Target, a TipAS antibiotic-recognition domain-containing protein from the Terrabacteria group: MVQAQTAQRPVHPPHCEIGGRMGKKSAATKTRRLVEDNERSYGSEARARWGDDAVDASNRLLLGLSESEFERFQALGTQINTELEAAVQRGLDPVGETGKRICGLHREWLGYTWSFYTPEAHRGLAEMYVADERFTAYYDGAVTGCAALLHDAICAWAK

Starting design, a 63-residue minibinder with four helices: MKNLTKEEKVAILSSLKLSGMSEVLEEILKEEFGFSDEEVEKAFENGNIFRNIMISYFEEKLQ

Folding the sequences together gives this model.
């Protein structure tokens, strides 16, 4: 933490999130710590009140990302979901090249919100995706099996 | 999960809060811990409360 507290916390719109979902170097590090230690997540209520654009803009500022960096972060999230759905529908093997690609995309995506990376934390997150039906349902919304495929890809390739 | 450091668990929770999965976390707080909408808002505003509750949940779920 830059200080024992975050004297200047970002003010989130109160529960926009129906929200059912959270120099350049120095500024980015400080912003990530503020987000992690005293973070307000965008809940479903905040998104319902102020719309997705306002919540997304606030998240971008909280993470300290440029507009283009935030667009990449969102695009990665969409790309991961799209590739998981396609891989499940085609019966692709998570320990093969498709799984390696998906794990790499997922690690890059985590880099926008994690202050450090370990493969152990990556696998721990993967375990949660399959251990709680609410997390499973997030990935399995359009195609059943996406959470399991993501889990298996991460277990095979997180290093 | 029990091998993870506190810092690793916090990183996981950060990615869940910021990645659009905050609705899943809200469902857990309401369904498992009985939180009202206002209590969820306060838990998300106070990162220490949120982290302690969610870490406890993760540890029980993955036993």
């Amino acid at each position: 933490m830059v200080q024992a507290q975050t004297a200047q916390r970002p003010v989130h719109p109160p529960h926009c999130e129906i929200g059912g979902r959270m120099g350049k170097k120095s500024a980015a590090t400080k912003t990530r710590r503020l987000v992690e230690d005293n973070e307000r997540s965008y809940g479903s209520e905040a998104r319902a009140r102020w719309g997705d654009d306002a919540v997304d803009a606030s998240n971008r500022l909280l993470l300290g990302l440029s507009e283009s960096e935030f667009e990449r972060f969102q695009a990665l999230g969409t790309q991961i979901n799209t590739e998981l759905e396609a891989a499940v529908q085609r019966g692709l093997d998570p320990v093969g090249e498709t799984g390696k690609r998906i794990c790499g995309l997922h690690r890059e995506w985590l880099g926008y919100t994690w202050s450090f990376y370990t493969p152990e934390a990556h696998r721990g997150l993967a375990e949660m995706y399959v251990a709680d039906e609410r997390f499973t349902a997030y990935y399995d919304g359009a195609v059943t099996g996406c959470a399991a495929l993501l889990h298996d890809a991460i277990c095979a390739w997180a290093k | 999960m029990k091998n993870l450091t506190k810092e690793e668990k916090v990183a996981i929770l950060s990615s869940l809060k910021l990645s659009g999965m905050s609705e899943v976390l809200e469902e857990i707080l309401k369904e498992e811990f009985g939180f009202s909408d206002e209590e969820v808002e306060k838990a998300f505003e106070n990162g220490n409360i949120f982290r302690n509750i969610m870490i406890s949940y993760f540890e029980e779920k993955l036993q």

The site is largely helical and rich in aromatic residues. Binder helix 1 lies along target Trp114, Phe116, Ala121 and Leu125. Helix 2 meets target Tyr129, Arg134, Phe135, Tyr138 and Tyr139, and helix 4 reaches target Met128, Ala131 and Asp132. All structures and outcomes here are computed, and none rests on a measurement. Each candidate carries mutations in the binder and is compared with the reference, the best design up to that point.

## Candidate 1

K61G, in helix 4, is predicted to be strongly deleterious. Binder Lys61 rests against target Ala131 and Asp132, whereas the mutant cannot be placed reliably. Glycine removes that side chain and probably destabilizes the helix as well.

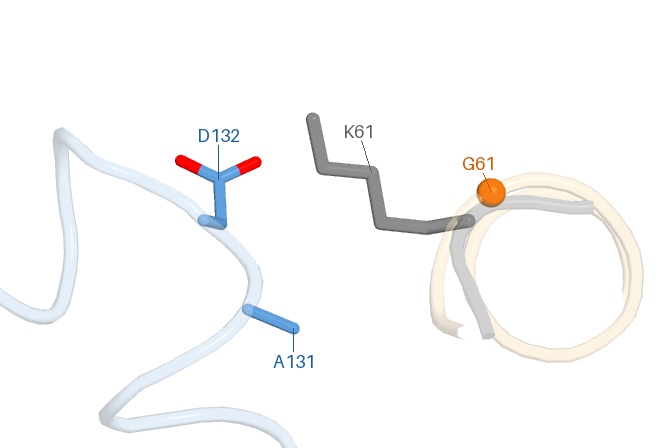
K61G is overlaid on the reference pose near target Ala131 and Asp132, with the old side chain gray, the new one orange and target residues blue. Only one of the repeated predictions is pictured each time, with dashes for its possible hydrogen bonds; some don't hold up in repeat predictions, and the text doesn't count them.

## Candidate 2

With S15F/E45Y/Y57F, predicted binding is weaker. In the reference, binder Ser15 (helix 1) hydrogen-bonds to target Trp114, binder Tyr57 (helix 4) hydrogen-bonds to target Asp132 and Arg134, and binder Glu45 (helix 3) grazes target Arg40. Removing both hydroxyls may be costly, but no dependable pose is available to confirm this.

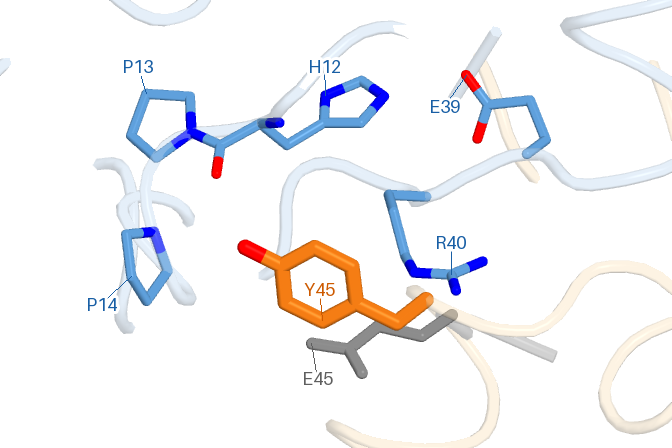
E45Y is overlaid on the reference pose near target Glu39 and Arg40.

## Candidate 3

V24I, in helix 2, is predicted to be beneficial. Binder Ile24 keeps valine's contacts with target Arg134 and Phe135 and, in a shifted pose, also reaches target Tyr138. The extra carbon plausibly fills space beside the aromatic rings. This design becomes the reference.

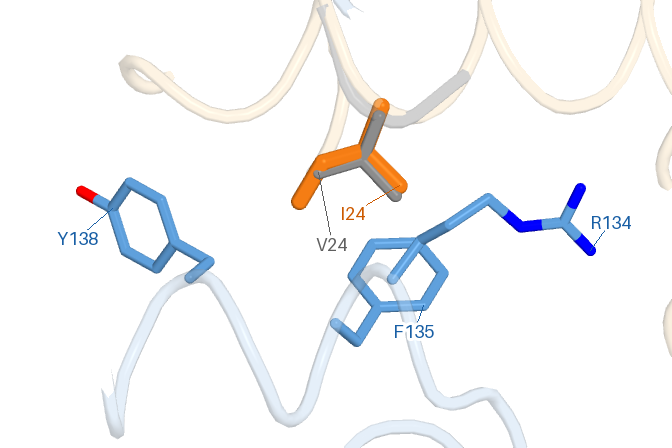
V24I is shown with target Arg134, Phe135 and Tyr138.

## Candidate 4

E27R/K30I/F44M is predicted to be neutral and is not kept. In helix 2, binder Arg27 lies more closely against target Arg134 than glutamate does, although their charges match, and position 30 remains unengaged. Binder Met44 (helix 3) loses a marginal contact with target Arg21. The hydrogen bond from binder Ser15 to target Trp114 also disappears, without net cost.

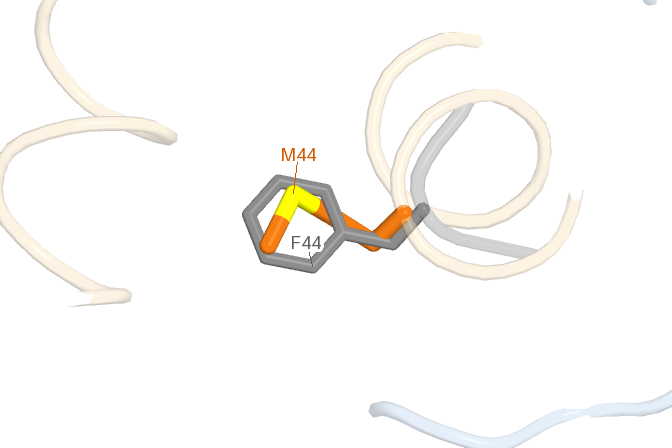
F44M is shown, with no target residue close enough to draw.

## Candidate 5

V10I, in helix 1, leaves predicted binding essentially unchanged. The pose shifts, but neither side chain touches the target consistently, so the added carbon has no evident partner here. The reference stays.

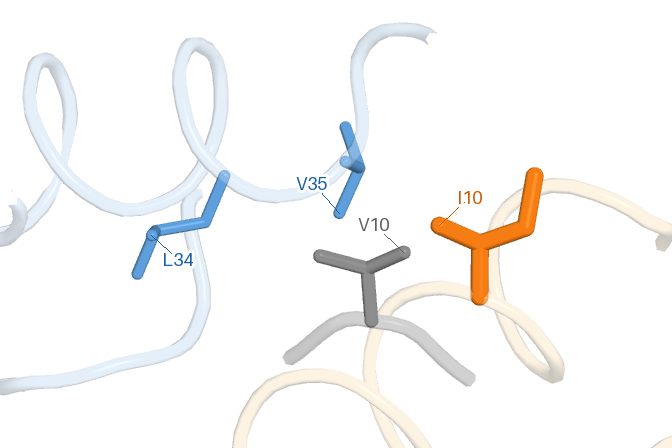
V10I is shown near target Leu34 and Val35.

## Candidate 6

S15L/K17I/E31F is predicted to be highly damaging, and no reliable complex emerges. The mutations remove the hydrogen bond from binder Ser15 to target Trp114 and the salt bridge from binder Glu31 (helix 2) to target Arg134. Binder Lys17 (helix 1) has no steady partner to lose. Hydrophobic groups may suit these polar positions poorly, though the effects cannot be separated.

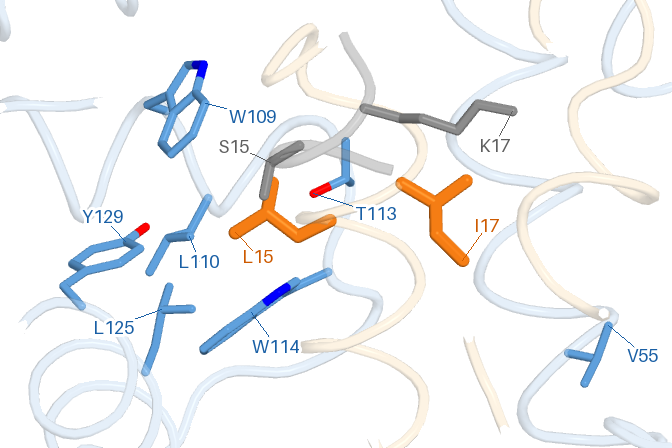
S15L and K17I are shown with nearby target residues, including Trp109, Thr113 and Trp114.

## Candidate 7

Predicted binding is weaker with S14A, in helix 1. Binder Ser14 has no stable contact, and alanine only brushes target Thr113. The pose moves and binder Ile12 loses target Trp114, which suggests an indirect cost.

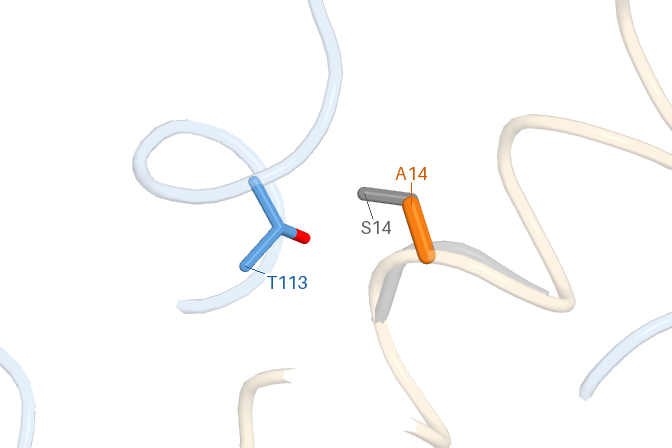
S14A is shown beside target Thr113.

## Candidate 8

S14A/L18F/M21F is predicted to be advantageous. Binder Phe18 (helix 1) adds target Leu62 to the existing contacts with Asn59 and Leu63. Binder Phe21 (helix 2) keeps methionine's contacts with target Tyr129, Phe135, Tyr138 and Tyr139 and gains Trp109. Meanwhile, binder Ala11 and Leu16 lose target Phe116 and Leu125, respectively.

Because S14A alone is unfavorable, the gain probably comes from one or both phenylalanines, whose rings suit these hydrophobic surfaces. All three mutations enter the reference.

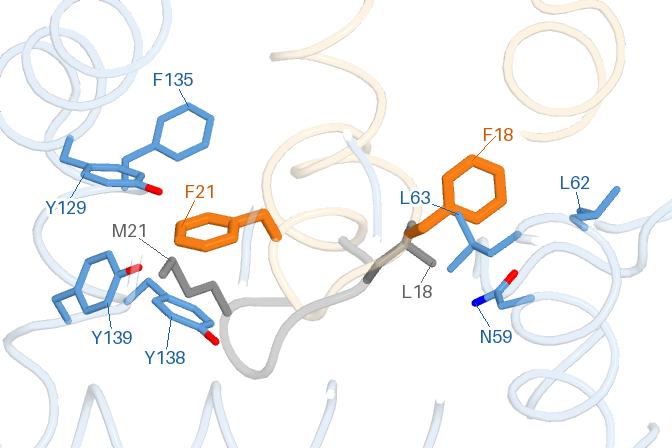
L18F and M21F are shown with target Asn59, Leu62, Leu63, Tyr129, Phe135, Tyr138 and Tyr139.

## Candidate 9

S36D, in the loop after helix 2, is predicted to be deleterious. Neither residue engages the target, and the shifted pose even returns binder Leu16 to target Leu125. The contacts do not explain the loss.

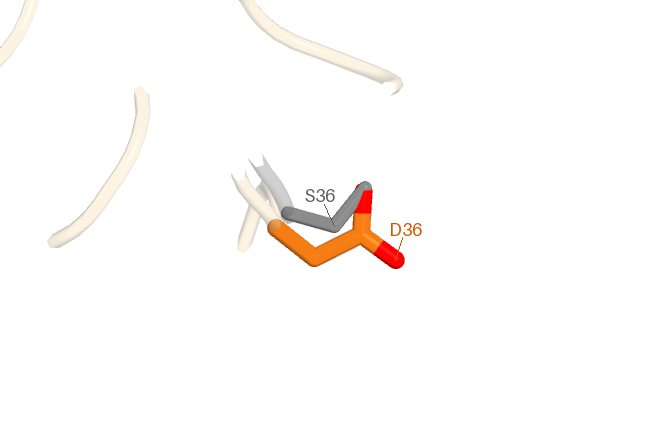
S36D is shown, with no target residue within drawing range.

## Candidate 10

M54F, in helix 4, gives stronger predicted binding and is carried forward. Neither side chain makes steady target contact, so the ring may act through the binder's own packing. As the pose adjusts, binder Ala14 settles against target Thr113. Binder Lys61 leaves target Ala131 and forms a salt bridge with target Asp132, while approaching the like-charged target Arg134. Binder Tyr57 loses its hydrogen bond to that aspartate.

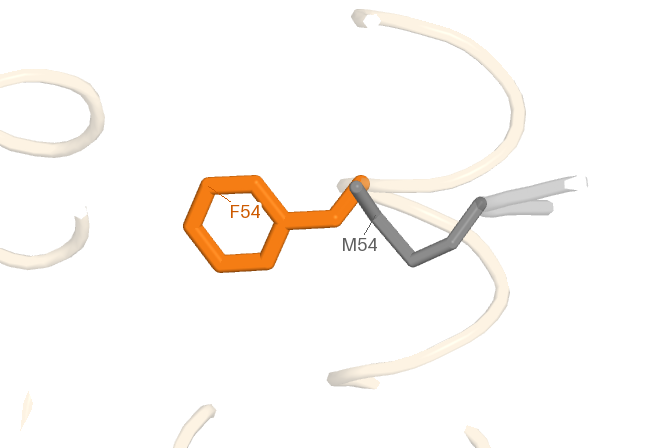
M54F is shown, with no target residue near enough to include.

## Candidate 11

F21W, in helix 2, is predicted to be strongly damaging. Binder Trp21 retains target Tyr129, Phe135, Tyr138 and Tyr139 but loses Trp109. The contacts gained by binder Ala14 and Lys61 in candidate 10 also vanish. The indole may be too large to seat as phenylalanine does.

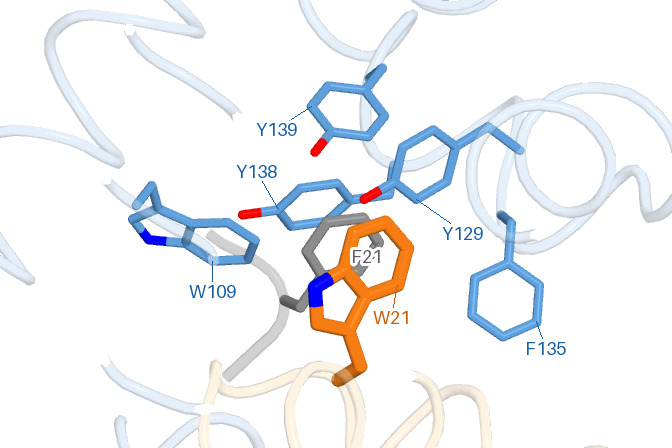
F21W is shown among target Trp109, Tyr129, Phe135, Tyr138 and Tyr139.

## Candidate 12

For E32H/F35H/I49V, predicted binding is weaker. Each mutation gives up a contact: binder Glu32 (helix 2) loses its salt bridge to target Arg134, binder Phe35 (loop) its contact with target Thr31, and binder Ile49 (helix 4) its contacts with target Leu34 and Val35. A new salt bridge from binder Glu27 to target Arg134 apparently cannot offset the lost charge pairing and hydrophobic surface.

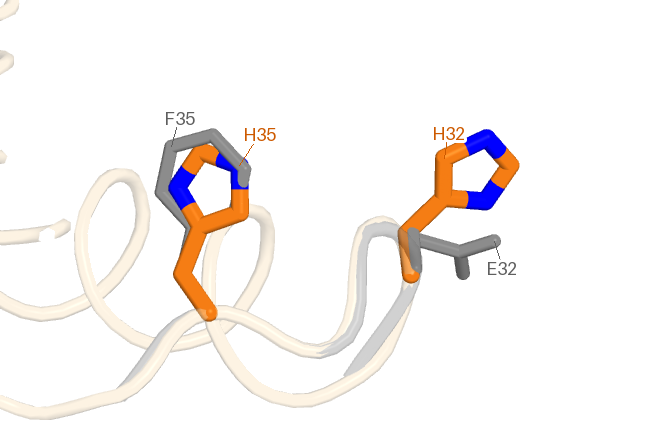
E32H and F35H are shown, with no target residue close enough to draw.

## Candidate 13

N48E, in helix 4, is predicted to be tolerated, with no gain. Neither residue has a steady target partner, which is consistent with the added charge mattering little. The reference is unchanged.

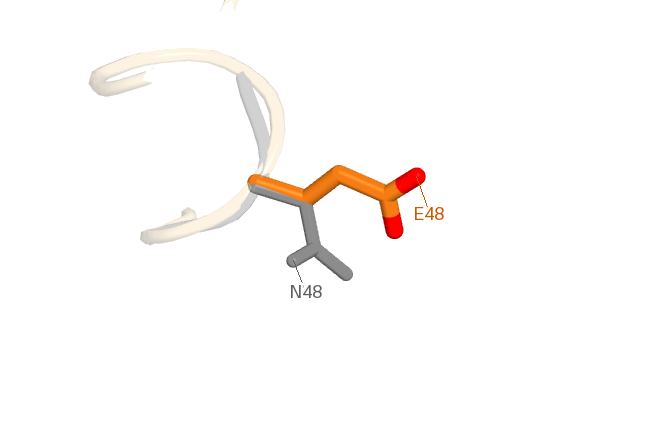
N48E is shown, with no target residue within drawing range.

## Candidate 14

I12M, in helix 1, is predicted to be neutral and is not adopted. Binder Met12 keeps target Trp114 and Leu125 but exchanges Ala121 and Met128 for Gly124. Elsewhere, binder Lys17 gains hydrogen bonds to target Val35 and Ser41, while binder Lys61 loses its salt bridge. This patch seems to accept either aliphatic side chain.

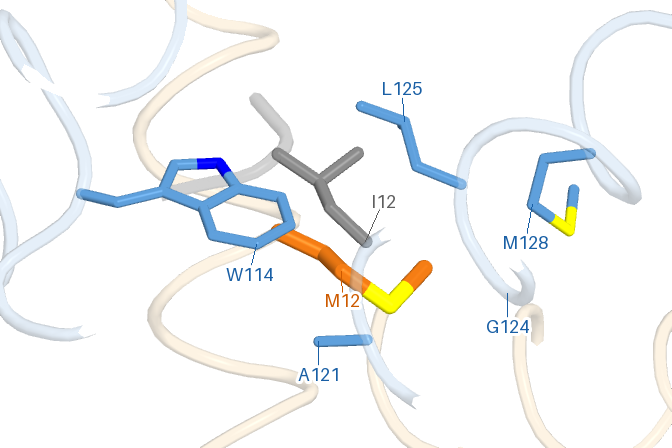
I12M is shown with target Trp114, Ala121, Gly124, Leu125 and Met128.

## Candidate 15

A11K/E41D/E45G makes predicted binding much weaker. Binder Lys11 (helix 1) keeps the backbone hydrogen bond to target Trp114 and adds contact with Phe116. In helix 3, binder Asp41 newly touches target Arg40 but lies near the like-charged target Glu45, and binder position 45 stays marginal. Binder Glu8, Ala14 and Ser15 each lose packing against the target. Crowding by lysine, charge repulsion or a helix loosened by glycine could be responsible.

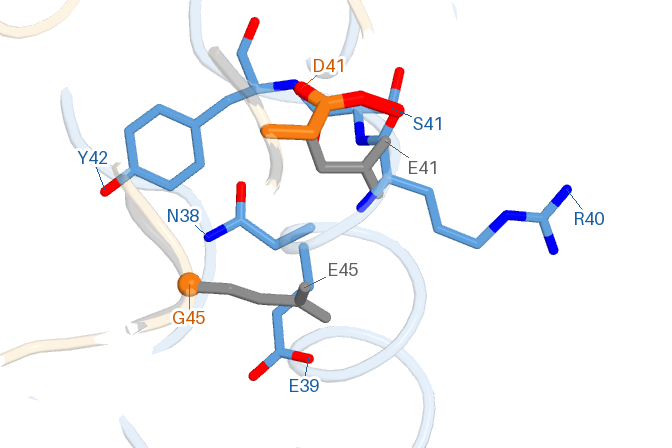
E41D and E45G are shown beside the target loop from Asn38 to Tyr42.

## Candidate 16

I24E/N48Q/I49N is predicted to be severely deleterious, with no trustworthy pose. Binder Ile24 (helix 2) normally meets target Arg134, Phe135 and Tyr138, and binder Ile49 (helix 4) meets target Leu34 and Val35. Placing polar groups on these largely hydrophobic patches is the likely cause, since the neighboring position 48 has no steady contact.

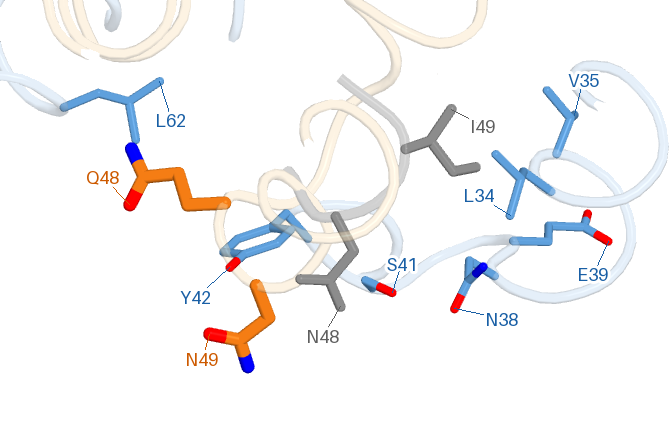
I49N and N48Q are overlaid on the reference pose near target Leu34, Val35 and Asn38.

## Candidate 17

V10I/N48E/R51Y is predicted to be beneficial and becomes the reference. Binder Ile10 (helix 1) now lies against target Thr31, Arg32, Val35 and Glu36, while binder Glu48 and Tyr51 (helix 4) remain unengaged. In the shifted pose, binder Glu7 forms a salt bridge with target Arg32, binder Met1 reaches target Met128, and binder Ala11 regains target Phe116. The Ala14 contact, Ser15 hydrogen bond and Lys61 salt bridge of the binder are lost.

V10I and N48E are each neutral alone on earlier references, and R51Y is untested alone, so the gain belongs to the combination.

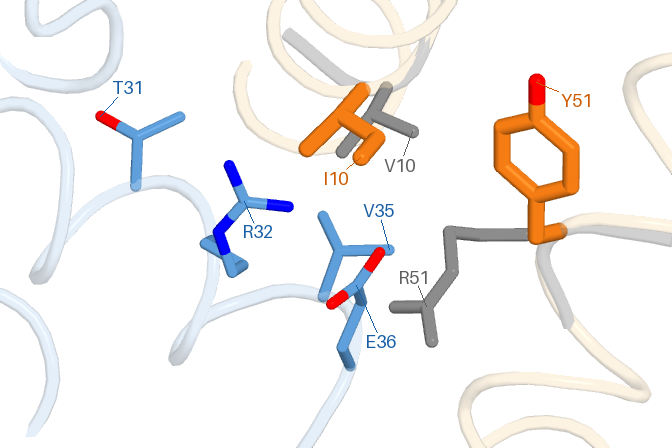
V10I and R51Y are shown with target Thr31, Arg32, Val35 and Glu36.

## Candidate 18

On the new reference, F21W gives far weaker predicted binding. Binder Trp21 again keeps the rest of the aromatic cluster but loses target Trp109, and binder Glu23 leaves target Ser44. The same outcome in two backgrounds supports a size limit at this helix 2 position.

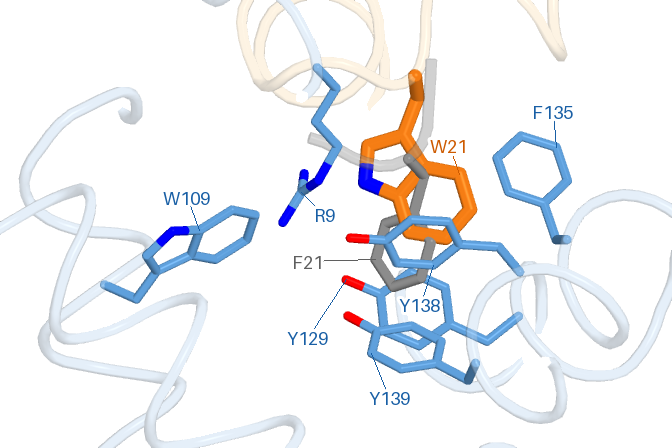
F21W is shown with target Arg9, Trp109, Tyr129, Phe135, Tyr138 and Tyr139.

## Final design

The best design overall is candidate 17: MKNLTKEEKIAILASLKFSGFSEILEEILKEEFGFSDEEVEKAFENGEIFYNIFISYFEEKLQ

It carries V10I/S14A/L18F/M21F/I24 in place of Val24 together with N48E/R51Y/M54F. Its predicted binding is far stronger than that of the starting design, and its interface is modelled with confidence.

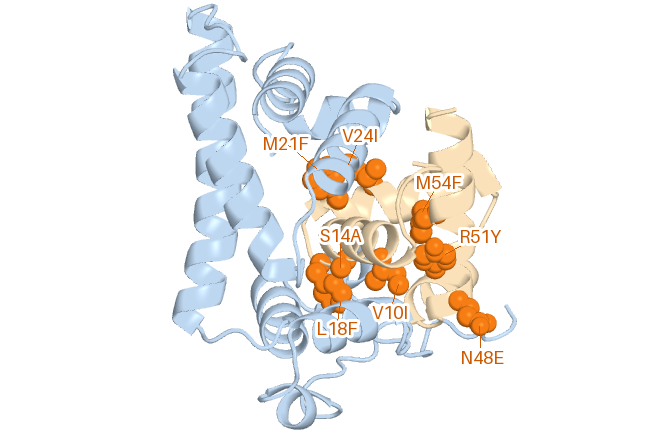
The final complex has the target in pale blue, the binder in pale orange and the side chains that differ from the start as orange spheres.

## What the target wants

The predictions favor closely fitted hydrophobic side chains at the center: phenylalanine at binder position 21 in the target's aromatic cluster, isoleucine at 24 against target Phe135 and Tyr138, and phenylalanine at 18 against target Leu62 and Leu63. Position 12 accepts isoleucine or methionine, and isoleucine at 10 covers target Val35 in the final pose. Phenylalanine at 54 is favored without steadily touching the target.

Around this center, the models retain glutamates at binder positions 31 and 32 for target Arg134, glutamate at 7 for target Arg32, and tyrosine at 57 for target Asp132 and Arg134. Alanine at 11 sits against target Trp114 and Phe116.

The predictions most clearly disfavor tryptophan at binder position 21 and glycine at 61, and they also count against aspartate at 36. Evidence from combined mutations alone argues against bulky residues at 11 and 15, polar residues at 24 and 49, and removal of the acidic side chains facing target Arg134.